# Nanobody substitutions against a poppy SUMO

The target is small ubiquitin-related modifier (SUMO) from Papaver.

Target sequence: MAGVTNVVKVEANKPDAVEPATHINVKIRSNGNVPEYSFRVKRSAPMKKLMDAYGEASKIDIRTIKFLFDGKLLKPVNTPDQLELEDGDEIQVVEGMIGG

Starting nanobody, numbered sequentially along the chain: QVQLVETGGGLVQPGGSLRLSCAASGFNIEDHRFGWARQVPGKGLEWVSYILDEDVEAYQDSVKGRFTISRDNAKSTVYLQMNSLKPEDTAVYYCATGPLSSIGYGVKYSWGQGTQVTVSS

This is the structural model for those sequences.
């Protein structure tokens, strides 16, 4: 009798398992007078949402600041997954334009 | 017409819990963001927590881990669960809302009347 040939375990080929939490906690830090807040953000959501929430909470026009992770400028369209953010990571805020 | 009504405040001992409710009417709650602000005696108004949608929640560092904001769209209600309350949390708590389409600095908010929370032995 022909067996079931489509029983192939492919669980190890993608990190889309439910082991990772859907949300992560990140903290936004600043060296200046820019306020610090903690955020619970969905790994697949655009960073625009976090940036907007920070601007609302801190009463800062986010067009006057830049967000950095691991020295890299964060863009609003990036997601935490694309940036490889992990729970507990910190994002740096700097005032004004910087080269990256 | 946007209306927000806060309930759930009261007197509680340190270490206790309260759940604040913000009943919303006159608009589609799903198209709005919500926040809780508080006015501590002798201080100005400060944001405590925000919820944009299911993707982003924000908390002031002093309440992170103790307070949880949530919303129930079917009941048109936003909640603030406050655990491990401290005397420093004593304040009038206000619910606020604005359309998601208007998110950004300088956006007008609609506010509720406030509910008193008192943490004292």

Every structure and effect on binding here is computed rather than measured, based on how a structure prediction model rates the interface.

## CDR2 along the target's strand and helix

The first mutant is p.Ala58Gly, in the binder's CDR2, where alanine rests against target Phe39. From what the model says, this likely diminishes binding, so the starting design remains the reference, meaning the best design so far. No reliable pose emerges. Losing the methyl group and loosening the backbone may both play a part.

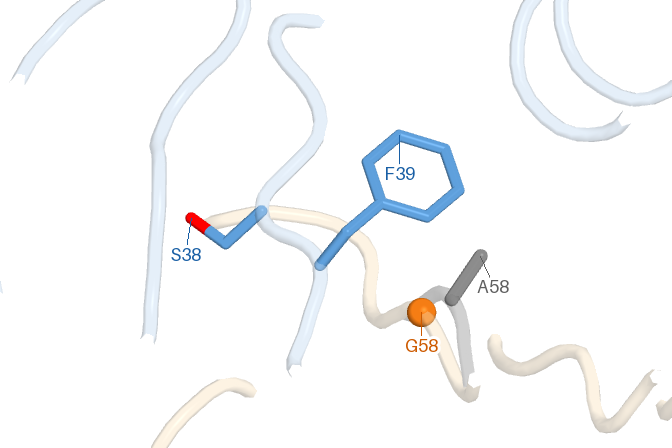
The p.Ala58Gly site by target Ser38 and Phe39, with the old side chain gray, the new one orange and target residues blue. Dashes in these pictures mark polar contacts in a single prediction; the text follows the consensus of the predictions, so the two can differ.

Next is p.Val56Leu, at a valine that leans on Lys49 in the target's helix. The predicted direction for binding is upward, and this mutant becomes the reference. Leucine keeps that contact and also reaches target Phe39, Val41, Leu50 and Ala53. Its extra length probably lets it fill a hydrophobic groove between strand and helix.

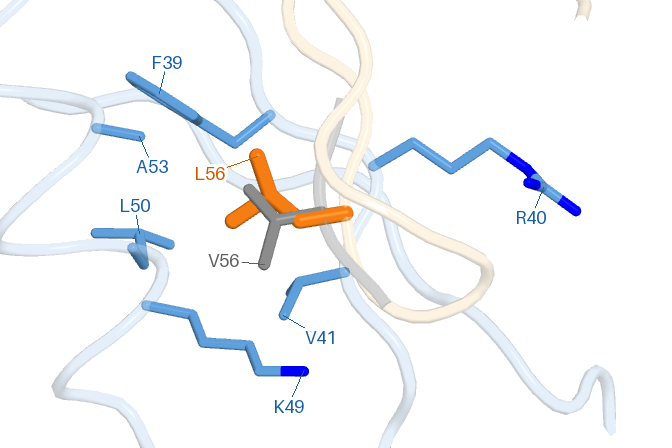
The p.Val56Leu substitution with target Phe39, Arg40, Val41, Lys49, Leu50 and Ala53.

The p.Asp55Trp mutant replaces an aspartate that pairs backbone to backbone with target Lys42, touches Lys42, Ala45 and Lys49, and forms a salt bridge with Lys49. Following this substitution, the binder is predicted to bind far more weakly, and the reference stays. The model cannot place it with confidence. A bulky, neutral ring is presumably a poor substitute for an acid among lysines.

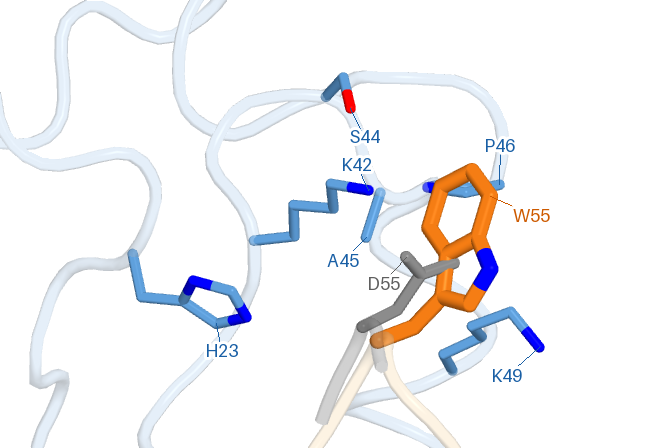
The p.Asp55Trp site near target His23, Lys42, Ala45 and Lys49.

With p.Leu56Gly, the side chain lying between target Phe39, Val41 and the helix is removed. The complex is expected to form much less readily, so leucine stays. There is no trustworthy pose to inspect, but glycine would leave the groove empty.

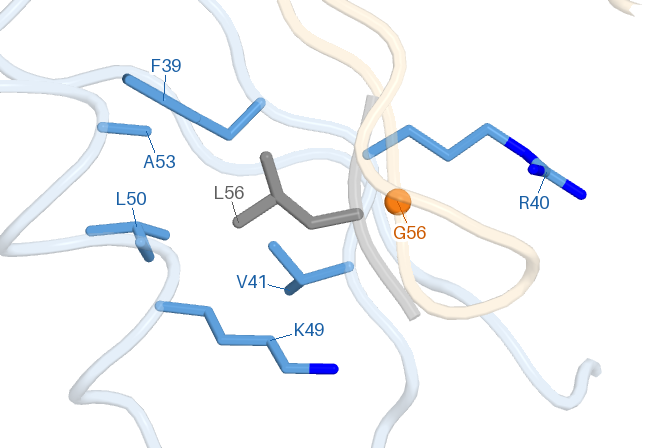
The p.Leu56Gly site facing target Phe39, Val41, Lys49, Leu50 and Ala53.

The next mutant combines p.Leu52Tyr and p.Tyr59Ile. Binder Leu52 touches target Lys49, while Tyr59 makes a backbone hydrogen bond with target Ser38. This binder likely ranks far above the reference, and both substitutions carry forward.

Tyr52 sits against target Ala53 and hydrogen-bonds to Glu56, and Ile59 retains the backbone pairing. The binder's framework also engages, with Asp61 meeting target Tyr37 and both Asp61 and Lys64 bonding to Ser38, although some packing on target Lys49 and Ala53 is lost elsewhere. The new bond to Glu56 plausibly helps, but the two substitutions cannot be credited separately.

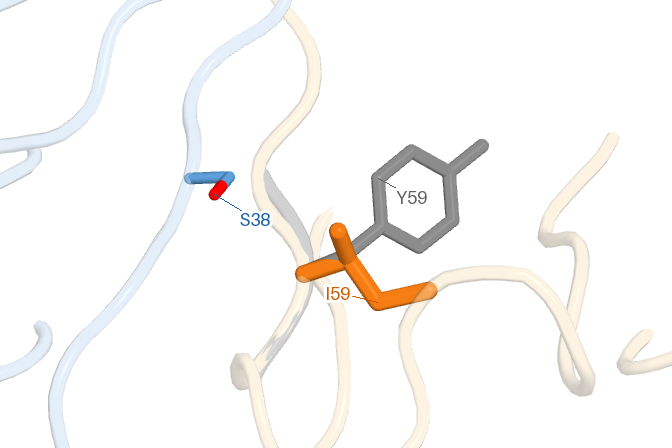
The p.Tyr59Ile substitution beside target Ser38.

Now p.Asp55Glu, p.Glu57Thr and p.Ala58Gly arrive together. The old residues lie along a target strand, Asp55 pairing with Lys42, Glu57 with Arg40 and Ala58 touching Phe39, while Asp55 also bridges to Lys49. The trio renders the binder stickier in the prediction, making it the new reference.

The backbone pairing and salt bridge survive, Gly58 only grazes target Ser38 and Phe39, and binder Tyr50 gains a hydrogen bond to the backbone of target Ala57. Threonine's liking for strands might help, but the contacts offer little explanation. Since Gly58 was unfavorable alone in the starting design, it may simply be tolerated here.

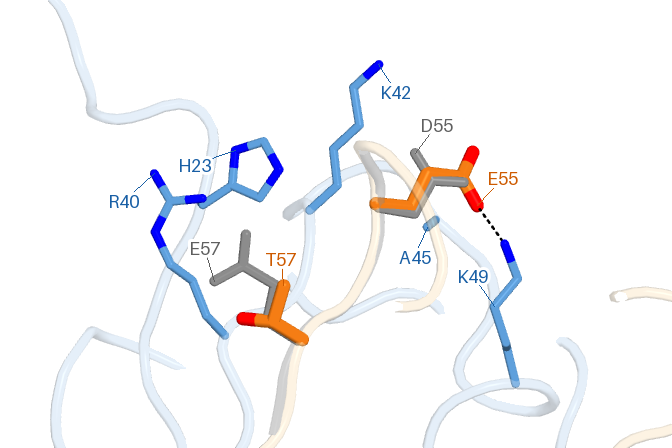
The p.Asp55Glu and p.Glu57Thr substitutions with target His23, Arg40, Lys42, Ala45 and Lys49.

## CDR1 and CDR3 at the end of the helix

This mutant carries p.Arg33Asp in CDR1, plus p.Tyr105Arg and p.Val107Ala in CDR3. Arg33 forms a salt bridge with target Glu56, Val107 just brushes that glutamate, and Tyr105 lies on the target's Lys59, Ile60 and Asp61 loop. According to the model, the combination likely diminishes binding greatly, and it is dropped.

Asp33 finds no stable partner, Arg105 ends up against the like-charged target Arg63, and Ala107 still only brushes Glu56. Binder Tyr52 and Tyr109 also lose their hydrogen bonds to Glu56. Unfavorable charges at both sites are a reasonable explanation, though neither is isolated.

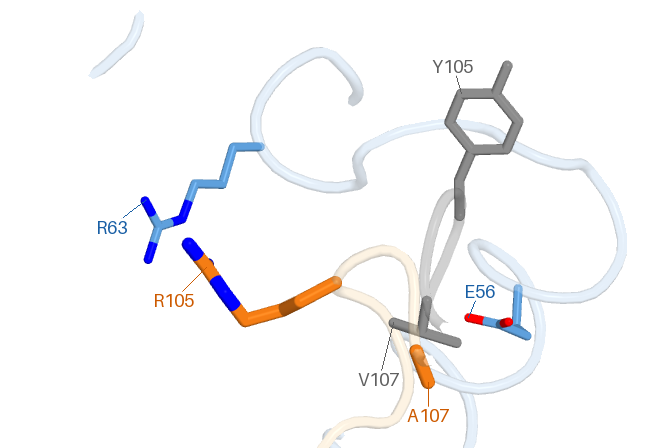
The p.Tyr105Arg and p.Val107Ala substitutions near target Glu56 and Arg63, with the old binder overlaid on the new pose.

## The groove and the lysines beside it

In p.Leu56Asn, an amide replaces the leucine that contacts target Phe39, Val41, Lys49 and Leu50. Predicted binding heads sharply downward, leaving the reference unchanged. The model settles on no dependable pose. Asparagine is close to leucine in size, which suggests that the groove needs hydrophobic character as well as volume.

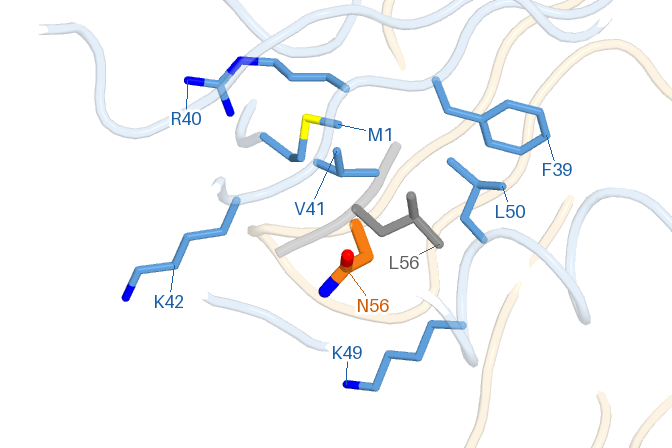
The p.Leu56Asn site with target residues including Phe39, Val41, Lys49 and Leu50.

The pair p.Glu54Asn and p.Glu55Gln neutralizes neighboring acids. Glu54 hydrogen-bonds through its backbone to target His23, and Glu55 pairs with target Lys42 and bridges to Lys49. Following these changes, the binder is expected to bind more weakly, so both glutamates stay.

The backbone bonds at both positions persist, but the salt bridge from position 55 disappears, as does binder Tyr50's bond to target Ala57. Less negative charge beside the target's lysines is the likely cost.

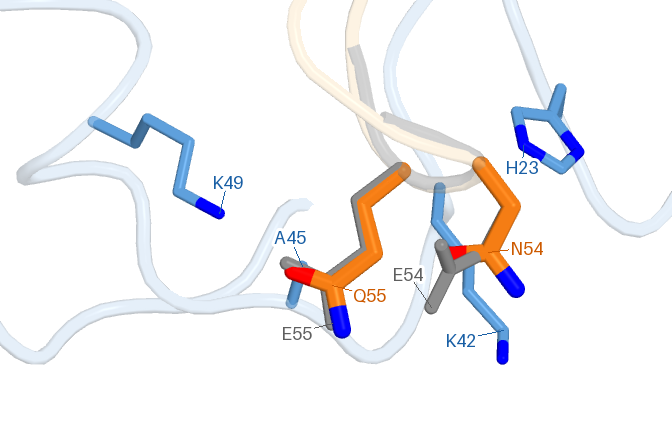
The p.Glu54Asn and p.Glu55Gln substitutions with target His23, Lys42, Ala45 and Lys49.

## The helix face and its flanks

Here the substitutions are p.Tyr52Trp, p.Gly104Asp and p.Tyr105Leu. Tyr52 contacts target Ala53 and Glu56, Gly104 skims target Asp52 and Glu56, and Tyr105 covers the loop after the helix. The modelled complex forms much less readily, and none of them is kept.

Trp52 lies across target Lys49, Asp52 and Ala53 without the Glu56 hydrogen bond, while Asp104 and Leu105 make no lasting contact. The missing bond, an acid placed near target acids and the uncovered loop could each contribute.

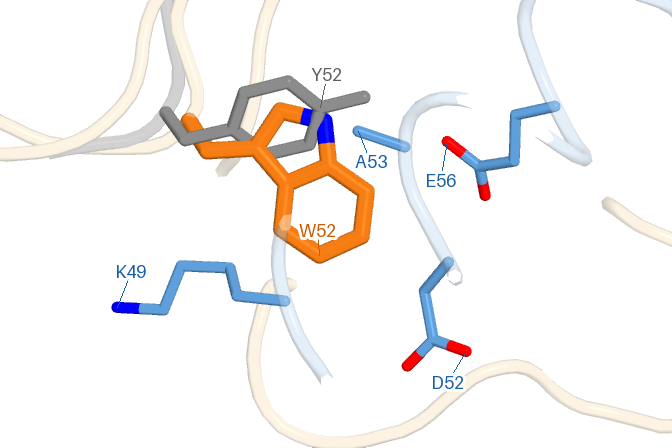
The p.Tyr52Trp substitution with target Lys49, Asp52, Ala53 and Glu56.

Then comes p.Tyr50Met, at a CDR2 tyrosine that presses on target Glu56 and Ala57 and bonds to the Ala57 backbone. This mutant likely ranks above the reference and takes its place. Methionine gives up the hydrogen bond and nestles against target Phe39 and Ala57, while binder Gly104 gains a backbone bond to target Glu56. A flexible, nonpolar chain seems to fit this corner better than a rigid ring.

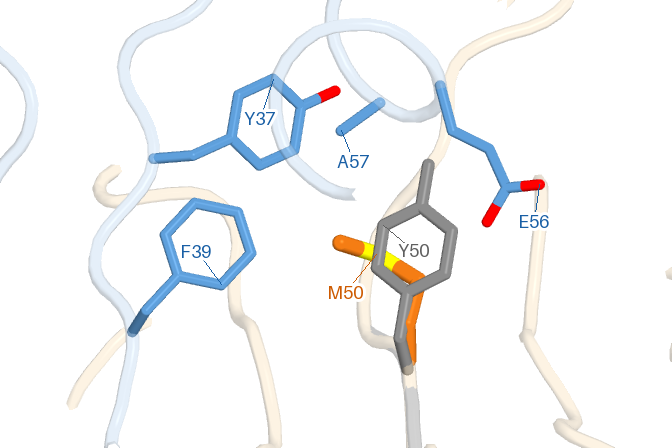
The p.Tyr50Met substitution with target Tyr37, Phe39, Glu56 and Ala57.

With p.Leu56Val, the starting residue replaces the leucine spanning target Phe39, Val41, Lys49 and Leu50. This makes the binder less sticky in the model, so the reference holds. Valine reaches only Val41 and Lys49, and a new contact between binder Met50 and target Tyr37 apparently does not compensate. Again, reach into the groove appears to matter.

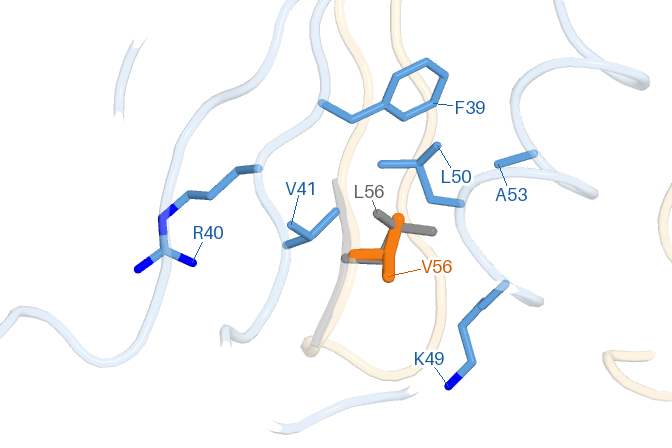
The p.Leu56Val substitution with target Phe39, Val41, Lys49, Leu50 and Ala53.

Another mutant joins p.Asp53Tyr, p.Thr57Trp and p.Tyr105Trp. Binder Asp53 bridges to target Lys49, Thr57 pairs with the backbone of target Arg40, and Tyr105 rests on the target loop. Going by the model, these likely cut binding substantially, and they are set aside.

Trp57 adds packing on Arg40, and Trp105 keeps the loop contacts while bonding to the target's Lys59 backbone. However, Tyr53 has no steady partner, binder Glu54 lets go of target His23, and Glu55 leaves target Ala45. The lost salt bridge and disturbed CDR2 may outweigh the added contacts.

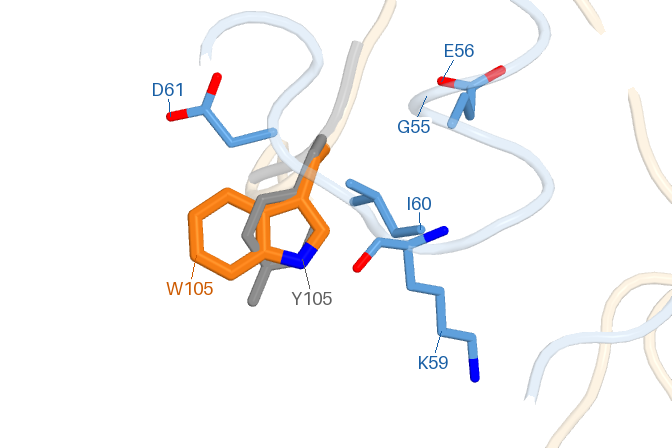
The p.Tyr105Trp substitution with target Gly55, Glu56, Lys59, Ile60 and Asp61.

On its own, p.Tyr52Gly removes the side chain that covers target Ala53 and bonds to Glu56. The computed direction for binding is steeply downward, so tyrosine is retained. Gly52 makes no stable contact, and binder Glu55 abandons target Lys42 for His23, which Glu54 releases. Tyr52 therefore seems both to grip the helix and to hold CDR2 in position.

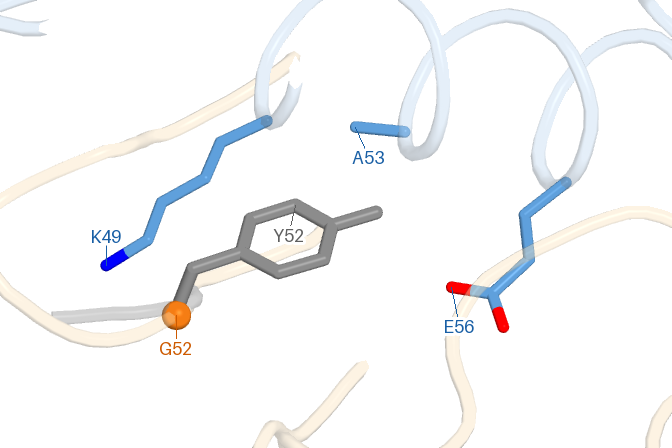
The p.Tyr52Gly site facing target Lys49, Ala53 and Glu56.

The p.Tyr105Phe mutant takes the hydroxyl off the ring lying on target Lys59, Ile60 and Asp61. Afterward, the binder is predicted to bind about as strongly as before, and the reference keeps Tyr105. Phenylalanine touches the same residues, suggesting that the hydroxyl adds little.

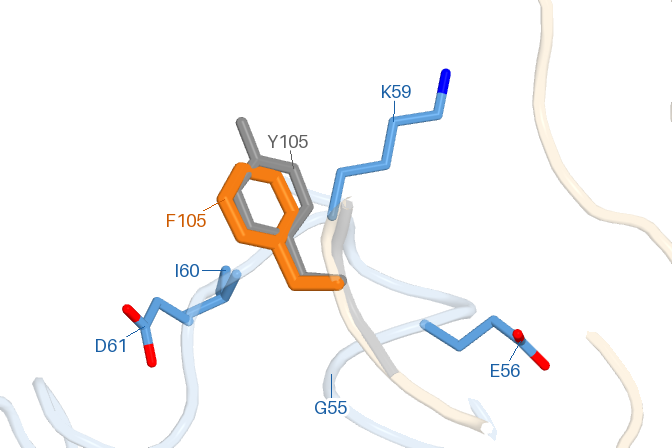
The p.Tyr105Phe substitution with target Gly55, Glu56, Lys59, Ile60 and Asp61.

Together, p.Met50Tyr, p.Glu55Asp and p.Leu56Val restore starting residues. Met50 and Leu56 both touch target Phe39, and Glu55 contacts target Lys42, Ala45 and Lys49. The complex is predicted to form far less readily, so the reference stands.

Asp55 preserves the contacts of Glu55, but neither Tyr50 nor Val56 reaches Phe39. Tyr50 shifts to target Ala53 and bonds to Glu56, while binder Tyr52 loses its own bond there. Poorer hydrophobic packing probably contributes, in line with the single substitutions at 50 and 56.

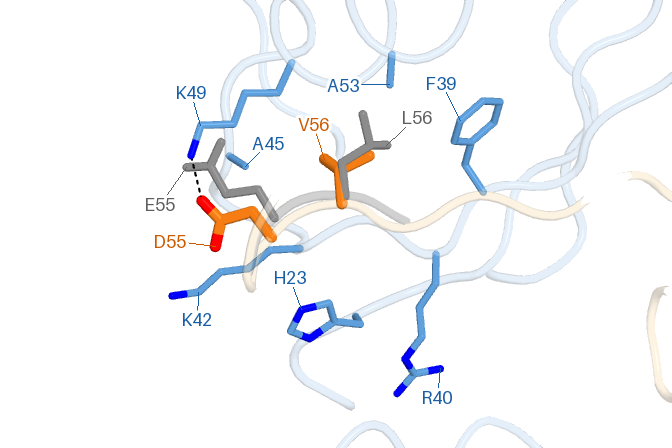
The p.Glu55Asp and p.Leu56Val substitutions near target Phe39, Lys42, Ala45 and Lys49, with the old binder overlaid on the new pose.

## What the target wants from a binder

The best design carries p.Tyr50Met, p.Leu52Tyr, p.Asp55Glu, p.Val56Leu, p.Glu57Thr, p.Ala58Gly and p.Tyr59Ile. It is predicted to bind far better than the start, with a confidently modelled interface.

Final sequence: QVQLVETGGGLVQPGGSLRLSCAASGFNIEDHRFGWARQVPGKGLEWVSMIYDEELTGIQDSVKGRFTISRDNAKSTVYLQMNSLKPEDTAVYYCATGPLSSIGYGVKYSWGQGTQVTVSS

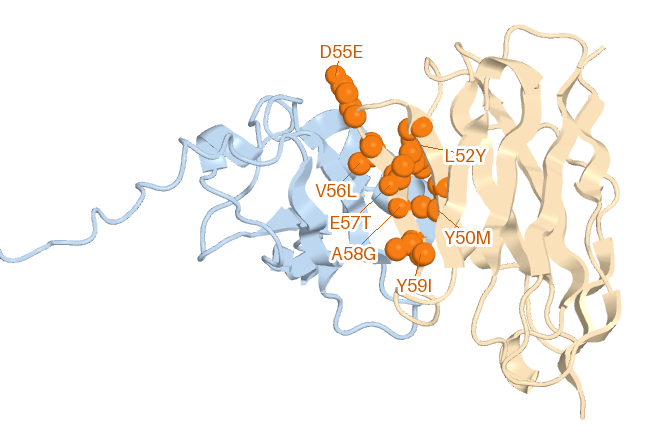
The final complex, with the target pale blue, the binder pale orange and side chains that differ from the start as orange spheres.

The predictions favor a CDR2 whose backbone at 55, 57 and 59 pairs with the target's Ser38 to Lys42 strand. Beside it, they favor nonpolar side chains long enough to reach target Phe39: leucine at 56 and methionine at 50.

The preferred designs also match the helix's charges. Acids at binder 53 and 55 meet target Lys49, while binder Arg33, Tyr52, Tyr109 and the Gly104 backbone engage target Glu56. At binder 105, tyrosine or phenylalanine suits the adjoining loop.

The model argues against a short or polar residue at 56, glycine at 52 and tryptophan at 55. With less certainty, because these changes came in groups, it also disfavors neutralizing the CDR2 acids, placing acids at 33 or 104, and putting arginine or leucine at 105.